# An antibody Fv against a coral neurocan core protein

The target is a protein annotated as neurocan core from the coral Paramuricea clavata, and the sequence used may be a single domain of it.

Target sequence: MCYIVGNKTSHDYLTWPEAEKKCQRIGNNGHLVSIHSQSQQNFIRSLQRRRESIPMWIGLNDLGTEANYKWTDESTYNYSNWASGQPDNYFRKEDCIHLVVGTGTWNDNNCHENKYSYICKAYNGMCIYAPLFIFKILHII

The binder is an antibody Fv, starting from: VH: QVQLQESGPGLVKPSQTLSLTCTVSAYSSTSNVTDNWIRQHPGKGLEWIGYISDYGYTNYNPSLKSRVTISRDTSKNQFSLKLSSVTAADTAVYYCARFNIYYTSDSWGQGTTLTVSS VL: DIQMTQSPSSLSASVGDRVTITCRASQNIYYYLAWYQQKPGKVPKPLIYSASKLYSGVPSRFSGSGSGTDFTLTISSLQPEDVATYFCHQDQRSPFTFGAGTKLELK

The two are predicted to dock like this:
Amino acid sequence: MCYIVGNKTSHDYLTWPEAEKKCQRIGNNGHLVSIHSQSQQNFIRSLQRRRESIPMWIGLNDLGTEANYKWTDESTYNYSNWASGQPDNYFRKEDCIHLVVGTGTWNDNNCHENKYSYICKAYNGMCIYAPLFIFKILHII
Amino acid sequence: QVQLQESGPGLVKPSQTLSLTCTVSAYSSTSNVTDNWIRQHPGKGLEWIGYISDYGYTNYNPSLKSRVTISRDTSKNQFSLKLSSVTAADTAVYYCARFNIYYTSDSWGQGTTLTVSS
Amino acid sequence: DIQMTQSPSSLSASVGDRVTITCRASQNIYYYLAWYQQKPGKVPKPLIYSASKLYSGVPSRFSGSGSGTDFTLTISSLQPEDVATYFCHQDQRSPFTFGAGTKLELK
């Protein structure tokens, strides 16, 4: 399993759908990252720190049904790390989730009106070097 | 304008390997593109074969995955298709195509006809 | 696999008619739908991306609409040069798939 971390420069900031599409195209079963435990959250937070803790898209969204959050990789939504007072869906029906600047807690925002960097994961493919860091993790159960 | 041109044999015998090359002429950025092979059977629709991404990841149609290899030679501005163990069912027009993943361009070659015949 | 079902498979219309072609995905593909035009003996030409956005150089009589699973290509006033086969294509999830096509003919 490989992680691909977006650039900290504004030209690599994408809307959520653009970010998910990039993740899907650069590796087999590529998606915006899903997070299922505090240990995984801490690791993902460490990747954000390598990008000066900028806001970064993750794979959680409610695009199918309002307030019914799902990961793009279809994994079970069984862990959360919402920022205080989040989510606050009353302004928009199509919300996508990013890591908050500085903290890496989760915030919902409009999927199409905001541009952030991103963290992808990919399975069953070779890890390749992007212009940025690519992190390879050998996960042993 | 960027131009894509397929090259390869027009006739291949059953059980052999089809080898096609797509040459990209004029400047075309390889950032955020997929280089695709797509085929069209006689009188039928289009079938996506696979792509190679700008980072070199390959993604293949599962129906063909065991027989397909797509590769890129950046020094020659080329990408290639190998399809092994061909049968008459592989007779089609083969297209190469370069797609920008954010839809800023969608460029196709002219297509090349492959016939699989004894 | 996401199956793309086009309707109708063929149709005849007169110059000036409004033409509507539909495409249905077997799963939610959000906005990730394109329309292509293929004239006899020619390569497919892209018309529309992201369900509704026209590629540069495509006449404004072409429009696309829909999201999720149901999509429509519309030609507001048919011209003789619009005789072609039209394909929808999804690029939401691999393997990327095409509809079987709609053959459009003049009456």

The site centres on a target helix spanning Trp16 to Ile26, where Lys21, Lys22 and Arg25 form a basic patch. Nearby loops contribute Leu14, Leu63, Glu74 and His112. Binder residues carry H: for the heavy chain or L: for the light chain and are numbered sequentially along each; target residues have no prefix.

Structures and outcomes alike are computed: a score for the predicted interface decides each verdict, with no assay behind it. Each step mutates the running best and is compared with it.

## CDR-L3 beside Gln24

The first step, L:p.Gln92Tyr, is superior by the score. Old and new side chains both only graze Gln24, so their own contacts do not explain the gain. Elsewhere, L:Arg93 gains a hydrogen bond to the Thr72 backbone and H:Ser53 settles against Arg25, while H:Tyr51 loses its packing on Arg25 and H:Tyr103 its bond to Lys21. The ring may act by shifting how the Fv sits. This design becomes the running best.

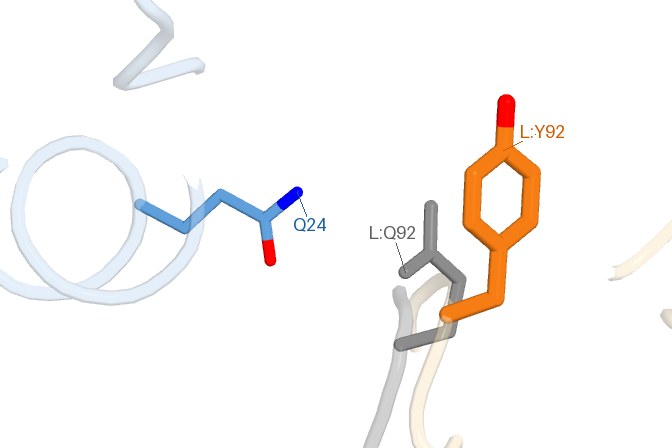
L:p.Gln92Tyr beside Gln24, with the old side chain gray, the new one orange and target residues blue. Each close-up shows one of several predicted models, with close polar atoms joined by dashes; only those that persist from model to model count as bonds in the text.

With L:p.Tyr92Phe the score is essentially unchanged. Phenylalanine brushes Gln24 as tyrosine does, suggesting that the hydroxyl adds little here. L:Tyr92 stays.

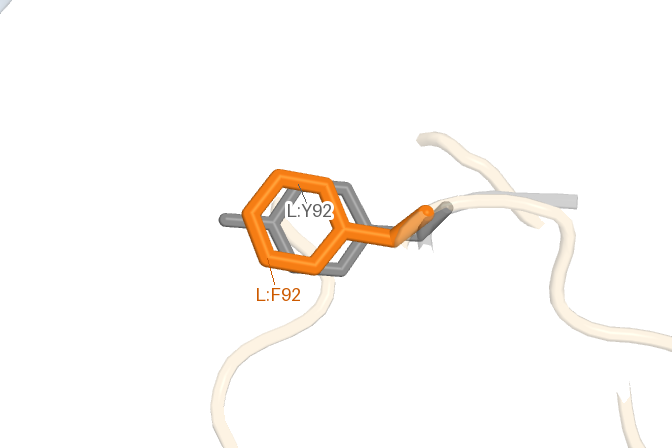
L:p.Tyr92Phe, with no target residue near enough to be drawn.

## The Leu63 loop and the end of the helix

Step 3 combines H:p.Val33Phe, L:p.Tyr30Asn and L:p.Asp91Ser, and is far inferior by the score. The complex cannot be modelled with confidence, so only the old contacts offer clues. L:Tyr30 lies on Leu63 and Gly64, L:Asp91 forms a salt bridge with Lys21, and H:Val33 skims Arg25. Losing the ring or the charge could be costly, as could the added bulk.

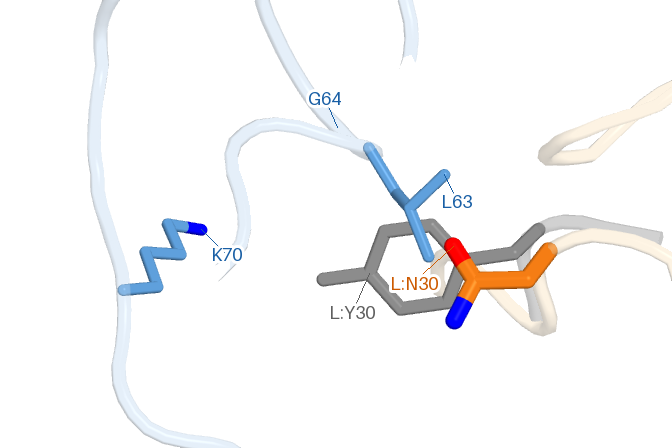
L:p.Tyr30Asn near Leu63, Gly64 and Lys70, with the variant superposed on the earlier design's pose.

Next come H:p.Tyr55Phe, H:p.Asn100Asp and L:p.Tyr30Trp, together far inferior by the score. Again no reliable pose emerges. H:Asn100 has no stable target contact to lose, whereas H:Tyr55 rests on Arg25, Ile26 and Ile128, and L:Tyr30 on the Leu63 loop. The tyrosines are the likelier suspects, even though both replacements are aromatic.

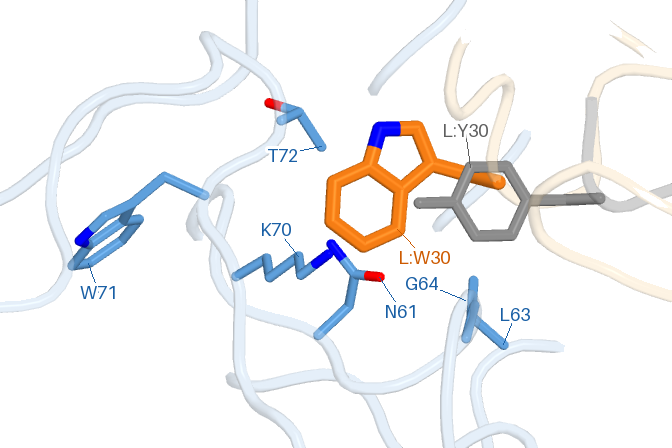
L:p.Tyr30Trp among Asn61, Leu63, Gly64, Lys70, Trp71 and Thr72.

Step 5, with H:p.Tyr57Phe, L:p.Tyr30Val, L:p.Tyr92Phe and L:p.Arg93Lys, is inferior by the score. H:Phe57 keeps Ile26 and Gly27 but trades Asn28 for Gly125 and Met126. L:Val30 covers Leu63 without reaching Gly64, and L:Phe92 bonds to Gln24 through its own backbone. L:Lys93 preserves the salt bridge to Glu74 but drops the bond to the Thr72 backbone, perhaps because an amine offers fewer bonding directions than a guanidinium. Several small losses may add up.

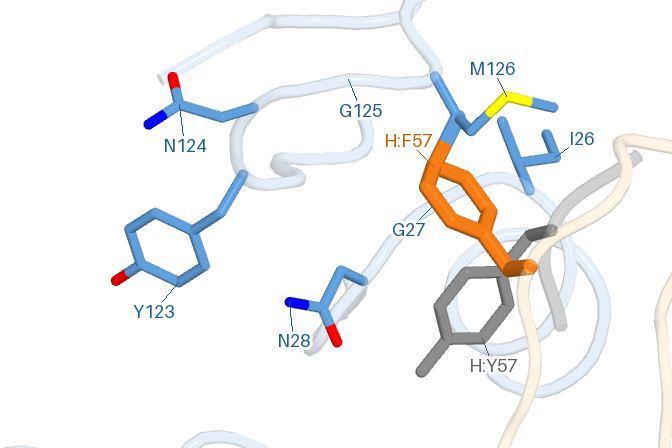
H:p.Tyr57Phe near Ile26, Gly27, Asn28, Gly125 and Met126.

## The basic face of the helix

Step 6 brings H:p.Asp54Glu, H:p.Ile101Leu, L:p.Tyr32Phe and L:p.Phe96Tyr, and proves superior by the score. H:Asp54 only grazes Arg25, but glutamate, one methylene longer, forms a salt bridge with Lys22. H:Leu101 adds Glu18 to the isoleucine's contacts with Leu14, Lys21, Lys22 and Arg25; the long stems of these charged residues offer it a nonpolar surface. L:Phe32 extends its packing from Lys21 to Trp16 and Pro17, and L:Tyr96 gains a hydrogen bond to Gln24. No single mutation can be credited, and all four enter the running best.

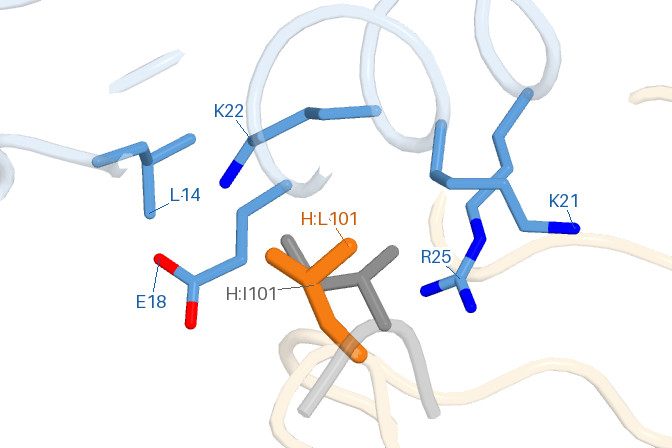
H:p.Ile101Leu against Leu14, Glu18, Lys21, Lys22 and Arg25.

The set H:p.Tyr55Trp, H:p.Leu101Gln, L:p.Tyr92Gln and L:p.Arg93Tyr is far inferior by the score. H:Trp55 exchanges Arg25 for Lys22, and H:Gln101 retains only Lys22 and Arg25. L:Tyr93 touches Glu74 but cannot form a salt bridge, and the bridge from H:Glu54 to Lys22 also disappears. New hydrogen bonds, including those from L:Gln92 to Glu20 and Gln24, apparently do not compensate for the lost packing and charge pairs.

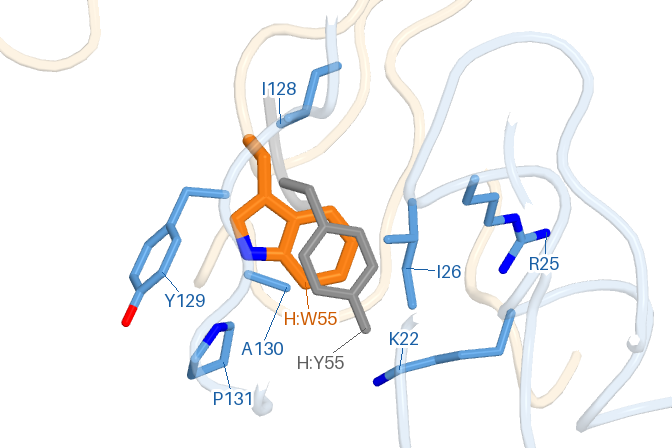
H:p.Tyr55Trp near Lys22, Arg25, Ile26 and Ile128.

In step 8, H:p.Tyr55Leu, H:p.Tyr102Asp and L:p.Tyr31Glu give a design far inferior by the score. H:Leu55 leaves Arg25 and Ile26 for Ile128. H:Asp102 abandons Leu14 and hardly meets Glu18, whose like charge may repel it. L:Glu31 hydrogen-bonds to His112 but gives up Pro17 and Leu63. These nonpolar patches seem poorly served by carboxylates.

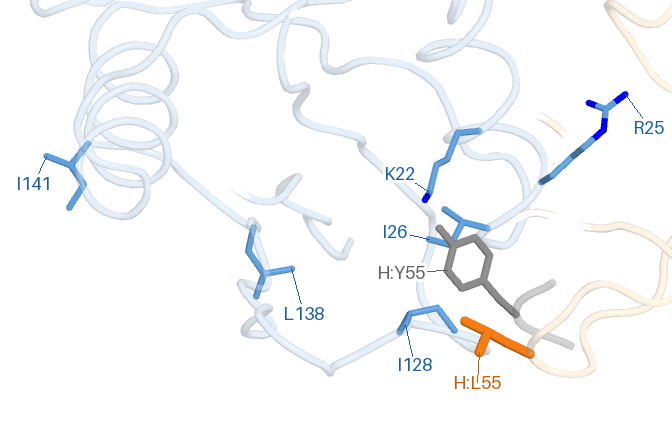
H:p.Tyr55Leu near Lys22, Arg25, Ile26 and Ile128.

## CDR-H2 and the charges of CDR-L3

Step 9 introduces H:p.Tyr57Phe, L:p.Tyr30Asp, L:p.Asp91Tyr and L:p.Arg93Glu. By the score it is far inferior, and its placement on the target is uncertain. The mutations remove the acid paired with Lys21 and turn the partner of Glu74 into a like charge, both plausible penalties. They also alter the residues lying on Gly27 and Asn28 and on the Leu63 loop.

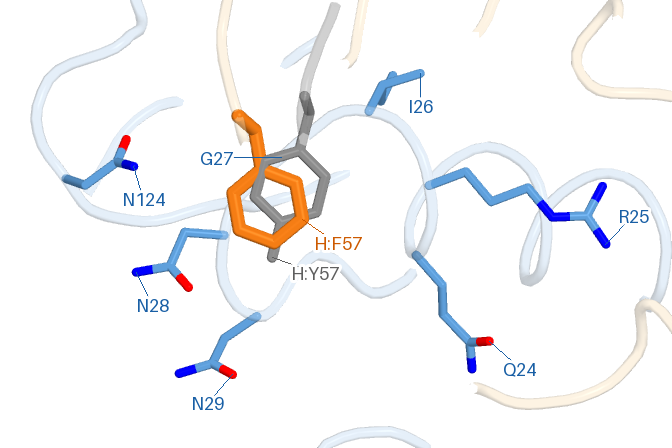
H:p.Tyr57Phe near Ile26, Gly27 and Asn28.

Combining H:p.Tyr51Asn, H:p.Tyr55Ser and L:p.Asp91Glu is likewise far inferior by the score, with no dependable pose. H:Tyr51 has only marginal contact with Gln24 and Arg25, but serine can hardly replace the H:Tyr55 ring on Arg25 and Ile26. L:Glu91 keeps its charge, yet its extra length may misalign it with Lys21. These effects cannot be separated.

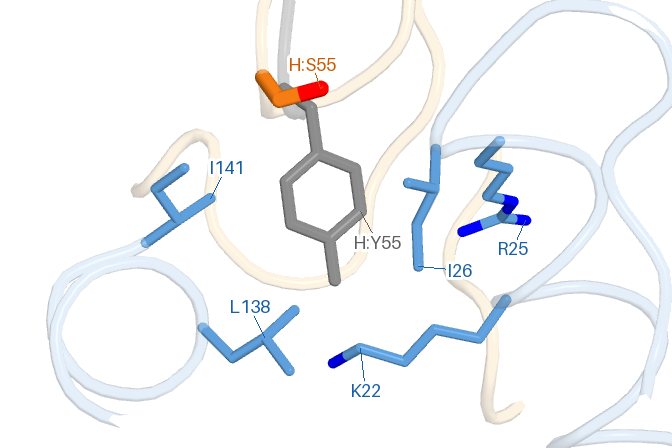
H:p.Tyr55Ser near Lys22, Arg25 and Ile26, with the variant superposed on the earlier design's pose.

## CDR-H3 over Leu14 and Glu18

Step 11, comprising H:p.Leu101Ile, H:p.Tyr102His and L:p.Lys53Asn, comes out about level by the score. H:Ile101 and H:His102 both lose Leu14, but the histidine stays on Glu18 and hydrogen-bonds to it, which may offset the loss. L:Asn53 gives up only a faint contact with His112. The running best is retained.

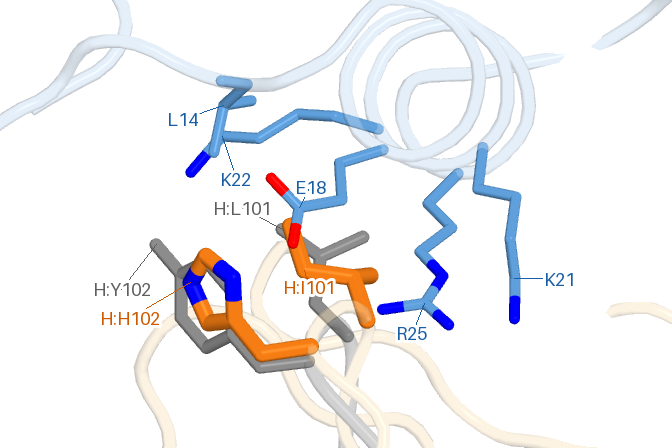
H:p.Leu101Ile and H:p.Tyr102His beside Leu14, Glu18, Lys21, Lys22 and Arg25.

With H:p.Tyr55Ser, H:p.Leu101Ile, H:p.Tyr102Leu and L:p.Tyr30Phe, the design is far inferior by the score. H:Ser55 scarcely reaches Ile26, H:Ile101 holds only Lys22 and Arg25, and H:Leu102 keeps Leu14 but not Glu18. L:Phe30 stays on Leu63, exchanging Gly64 for Asn61 and Thr72. The H:Glu54 salt bridge is lost too. Since isoleucine is tolerated in step 11, the loss of two heavy-chain rings is a likelier cause.

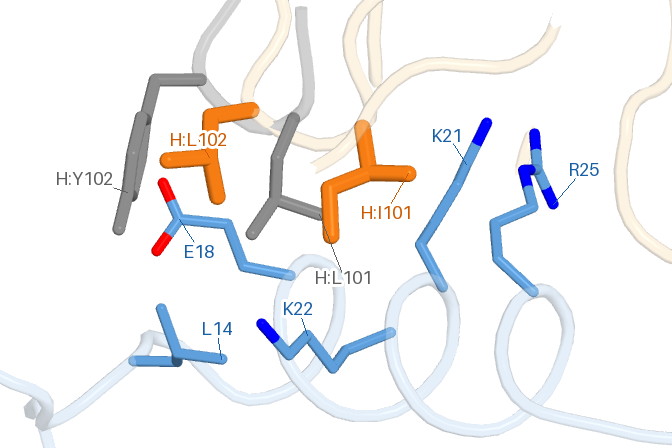
H:p.Leu101Ile and H:p.Tyr102Leu beside Leu14, Glu18, Lys21, Lys22 and Arg25.

Step 13 joins H:p.Asn100Asp, H:p.Tyr102Phe and L:p.Tyr31Phe, and the result is superior by the score. L:Phe31 adds Trp16 to its contacts with Pro17, Leu63 and His112, a setting that suits a nonpolar ring. H:Phe102 keeps Leu14 and Glu18. H:Asp100 merely grazes Arg25, though its charge may complement the basic patch. H:Tyr103 regains Lys21 and H:Tyr55 reaches Tyr129, while L:Asp91 loses a backbone bond to Lys21. The three mutations share the credit and pass into the running best.

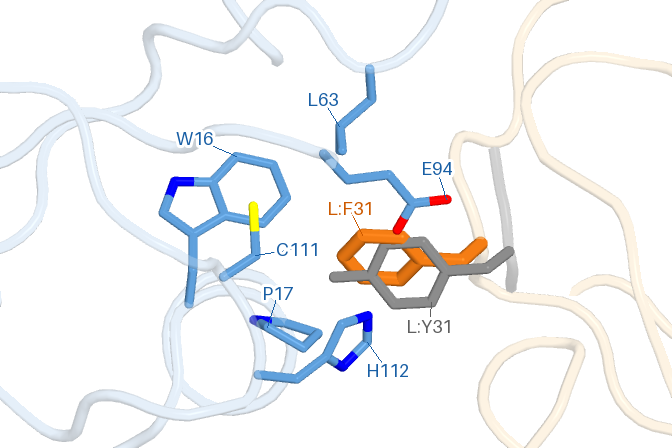
L:p.Tyr31Phe among Trp16, Pro17, Leu63 and His112.

The single mutation H:p.Leu101Trp is far inferior by the score. Tryptophan still meets Lys21, Lys22 and Arg25 but loses Leu14 and Glu18, and both H:Asn32 and H:Ser53 lose their hydrogen bonds with Arg25. The indole is probably too bulky for this space and pushes neighbouring loops off the helix.

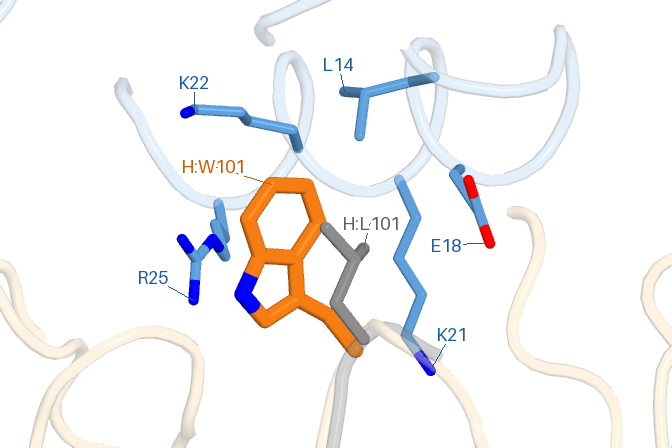
H:p.Leu101Trp against Leu14, Glu18, Lys21, Lys22 and Arg25.

## CDR-H1 and CDR-L1 along the helix

Step 15 makes H:p.Asn32Ser, H:p.Val33Thr, L:p.Phe32Ser and L:p.Arg93Asn, and is far inferior by the score. L:Ser32 keeps none of the ring's packing on Trp16, Pro17, Glu20 and Lys21. L:Asn93 exchanges His31 and the Glu74 salt bridge for a hydrogen bond to Gln24. H:Ser32 loses the bond to Lys22, while H:Thr33, like valine, just skims Arg25. The shorter side chains appear unable to span the gap.

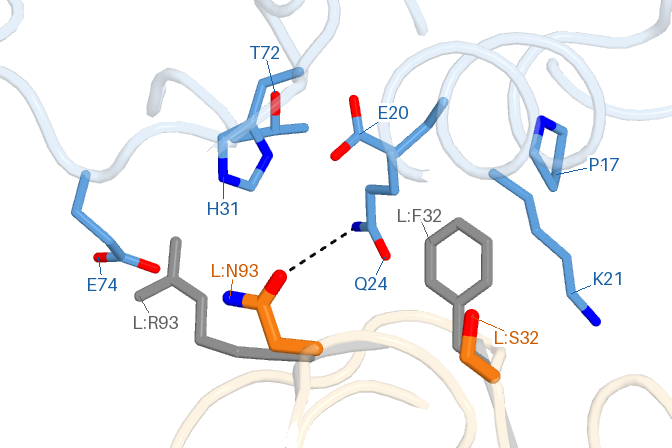
L:p.Arg93Asn and L:p.Phe32Ser near Pro17, Glu20, Lys21, Gln24, His31 and Glu74.

The combination of H:p.Thr34Asp, H:p.Tyr55Phe and L:p.Phe31Tyr is far inferior by the score. H:Asp34 gains a salt bridge to Arg25, but H:Phe55 keeps only Ile26, losing Arg25, Tyr129 and Leu132. L:Tyr31 leaves Trp16 and picks up Glu94 and Cys111. H:Leu101 and H:Asn32 also lose Arg25, and L:Phe32 loses Lys21. The new charge pair seems a poor exchange for so much contact.

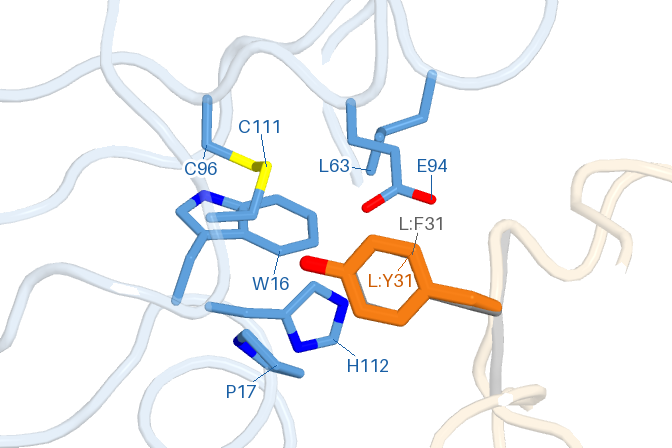
L:p.Phe31Tyr near Trp16, Pro17, Leu63, Glu94, Cys111 and His112.

## The whole interface

The best design overall comes from step 13 and carries the eight mutations of steps 1, 6 and 13. It is far superior to the start by the score, although its predicted interface is only moderately confident and real binding is unknown.

Its sequence is: VH: QVQLQESGPGLVKPSQTLSLTCTVSAYSSTSNVTDNWIRQHPGKGLEWIGYISEYGYTNYNPSLKSRVTISRDTSKNQFSLKLSSVTAADTAVYYCARFDLFYTSDSWGQGTTLTVSS VL: DIQMTQSPSSLSASVGDRVTITCRASQNIYFFLAWYQQKPGKVPKPLIYSASKLYSGVPSRFSGSGSGTDFTLTISSLQPEDVATYFCHQDYRSPYTFGAGTKLELK

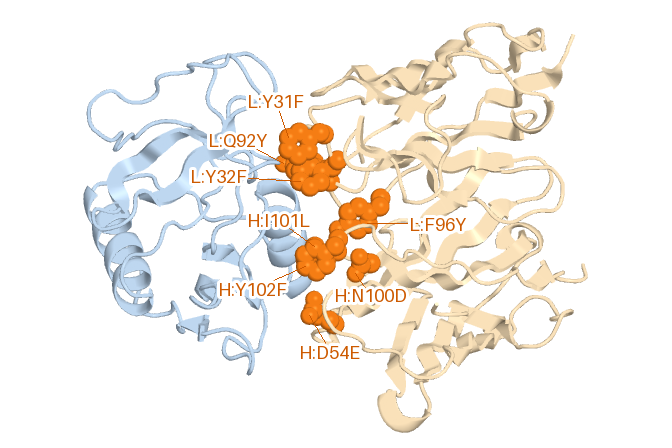
The final complex, with the target pale blue, the binder pale orange and side chains that differ from the start as orange spheres.

The predictions favor close packing along the helix, edged by matched charges. A medium-sized aliphatic residue suits H:101, where leucine spans Leu14 to Arg25 and isoleucine is tolerated. Phenylalanines at L:31 and L:32 cover Trp16 and Pro17, and a ring at H:102 covers Glu18. H:Tyr55 and H:Tyr57 lie on Ile26, L:Tyr30 lies on Leu63, and L:92 takes either tyrosine or phenylalanine. The favored charge pairs are L:Asp91 with Lys21, H:Glu54 with Lys22 and L:Arg93 with Glu74, supported by hydrogen bonds from H:Asn32 to Lys22 and L:Tyr96 to Gln24.

The clearest thing to avoid is tryptophan at H:101, which is heavily penalised on its own. Every design replacing H:Tyr55, H:Tyr57, L:Tyr30, L:Asp91 or L:Arg93 is also inferior, though always with other mutations present. More broadly, the predictions disfavor giving up a well-packed ring for a small or acidic side chain, even when a new hydrogen bond appears in return.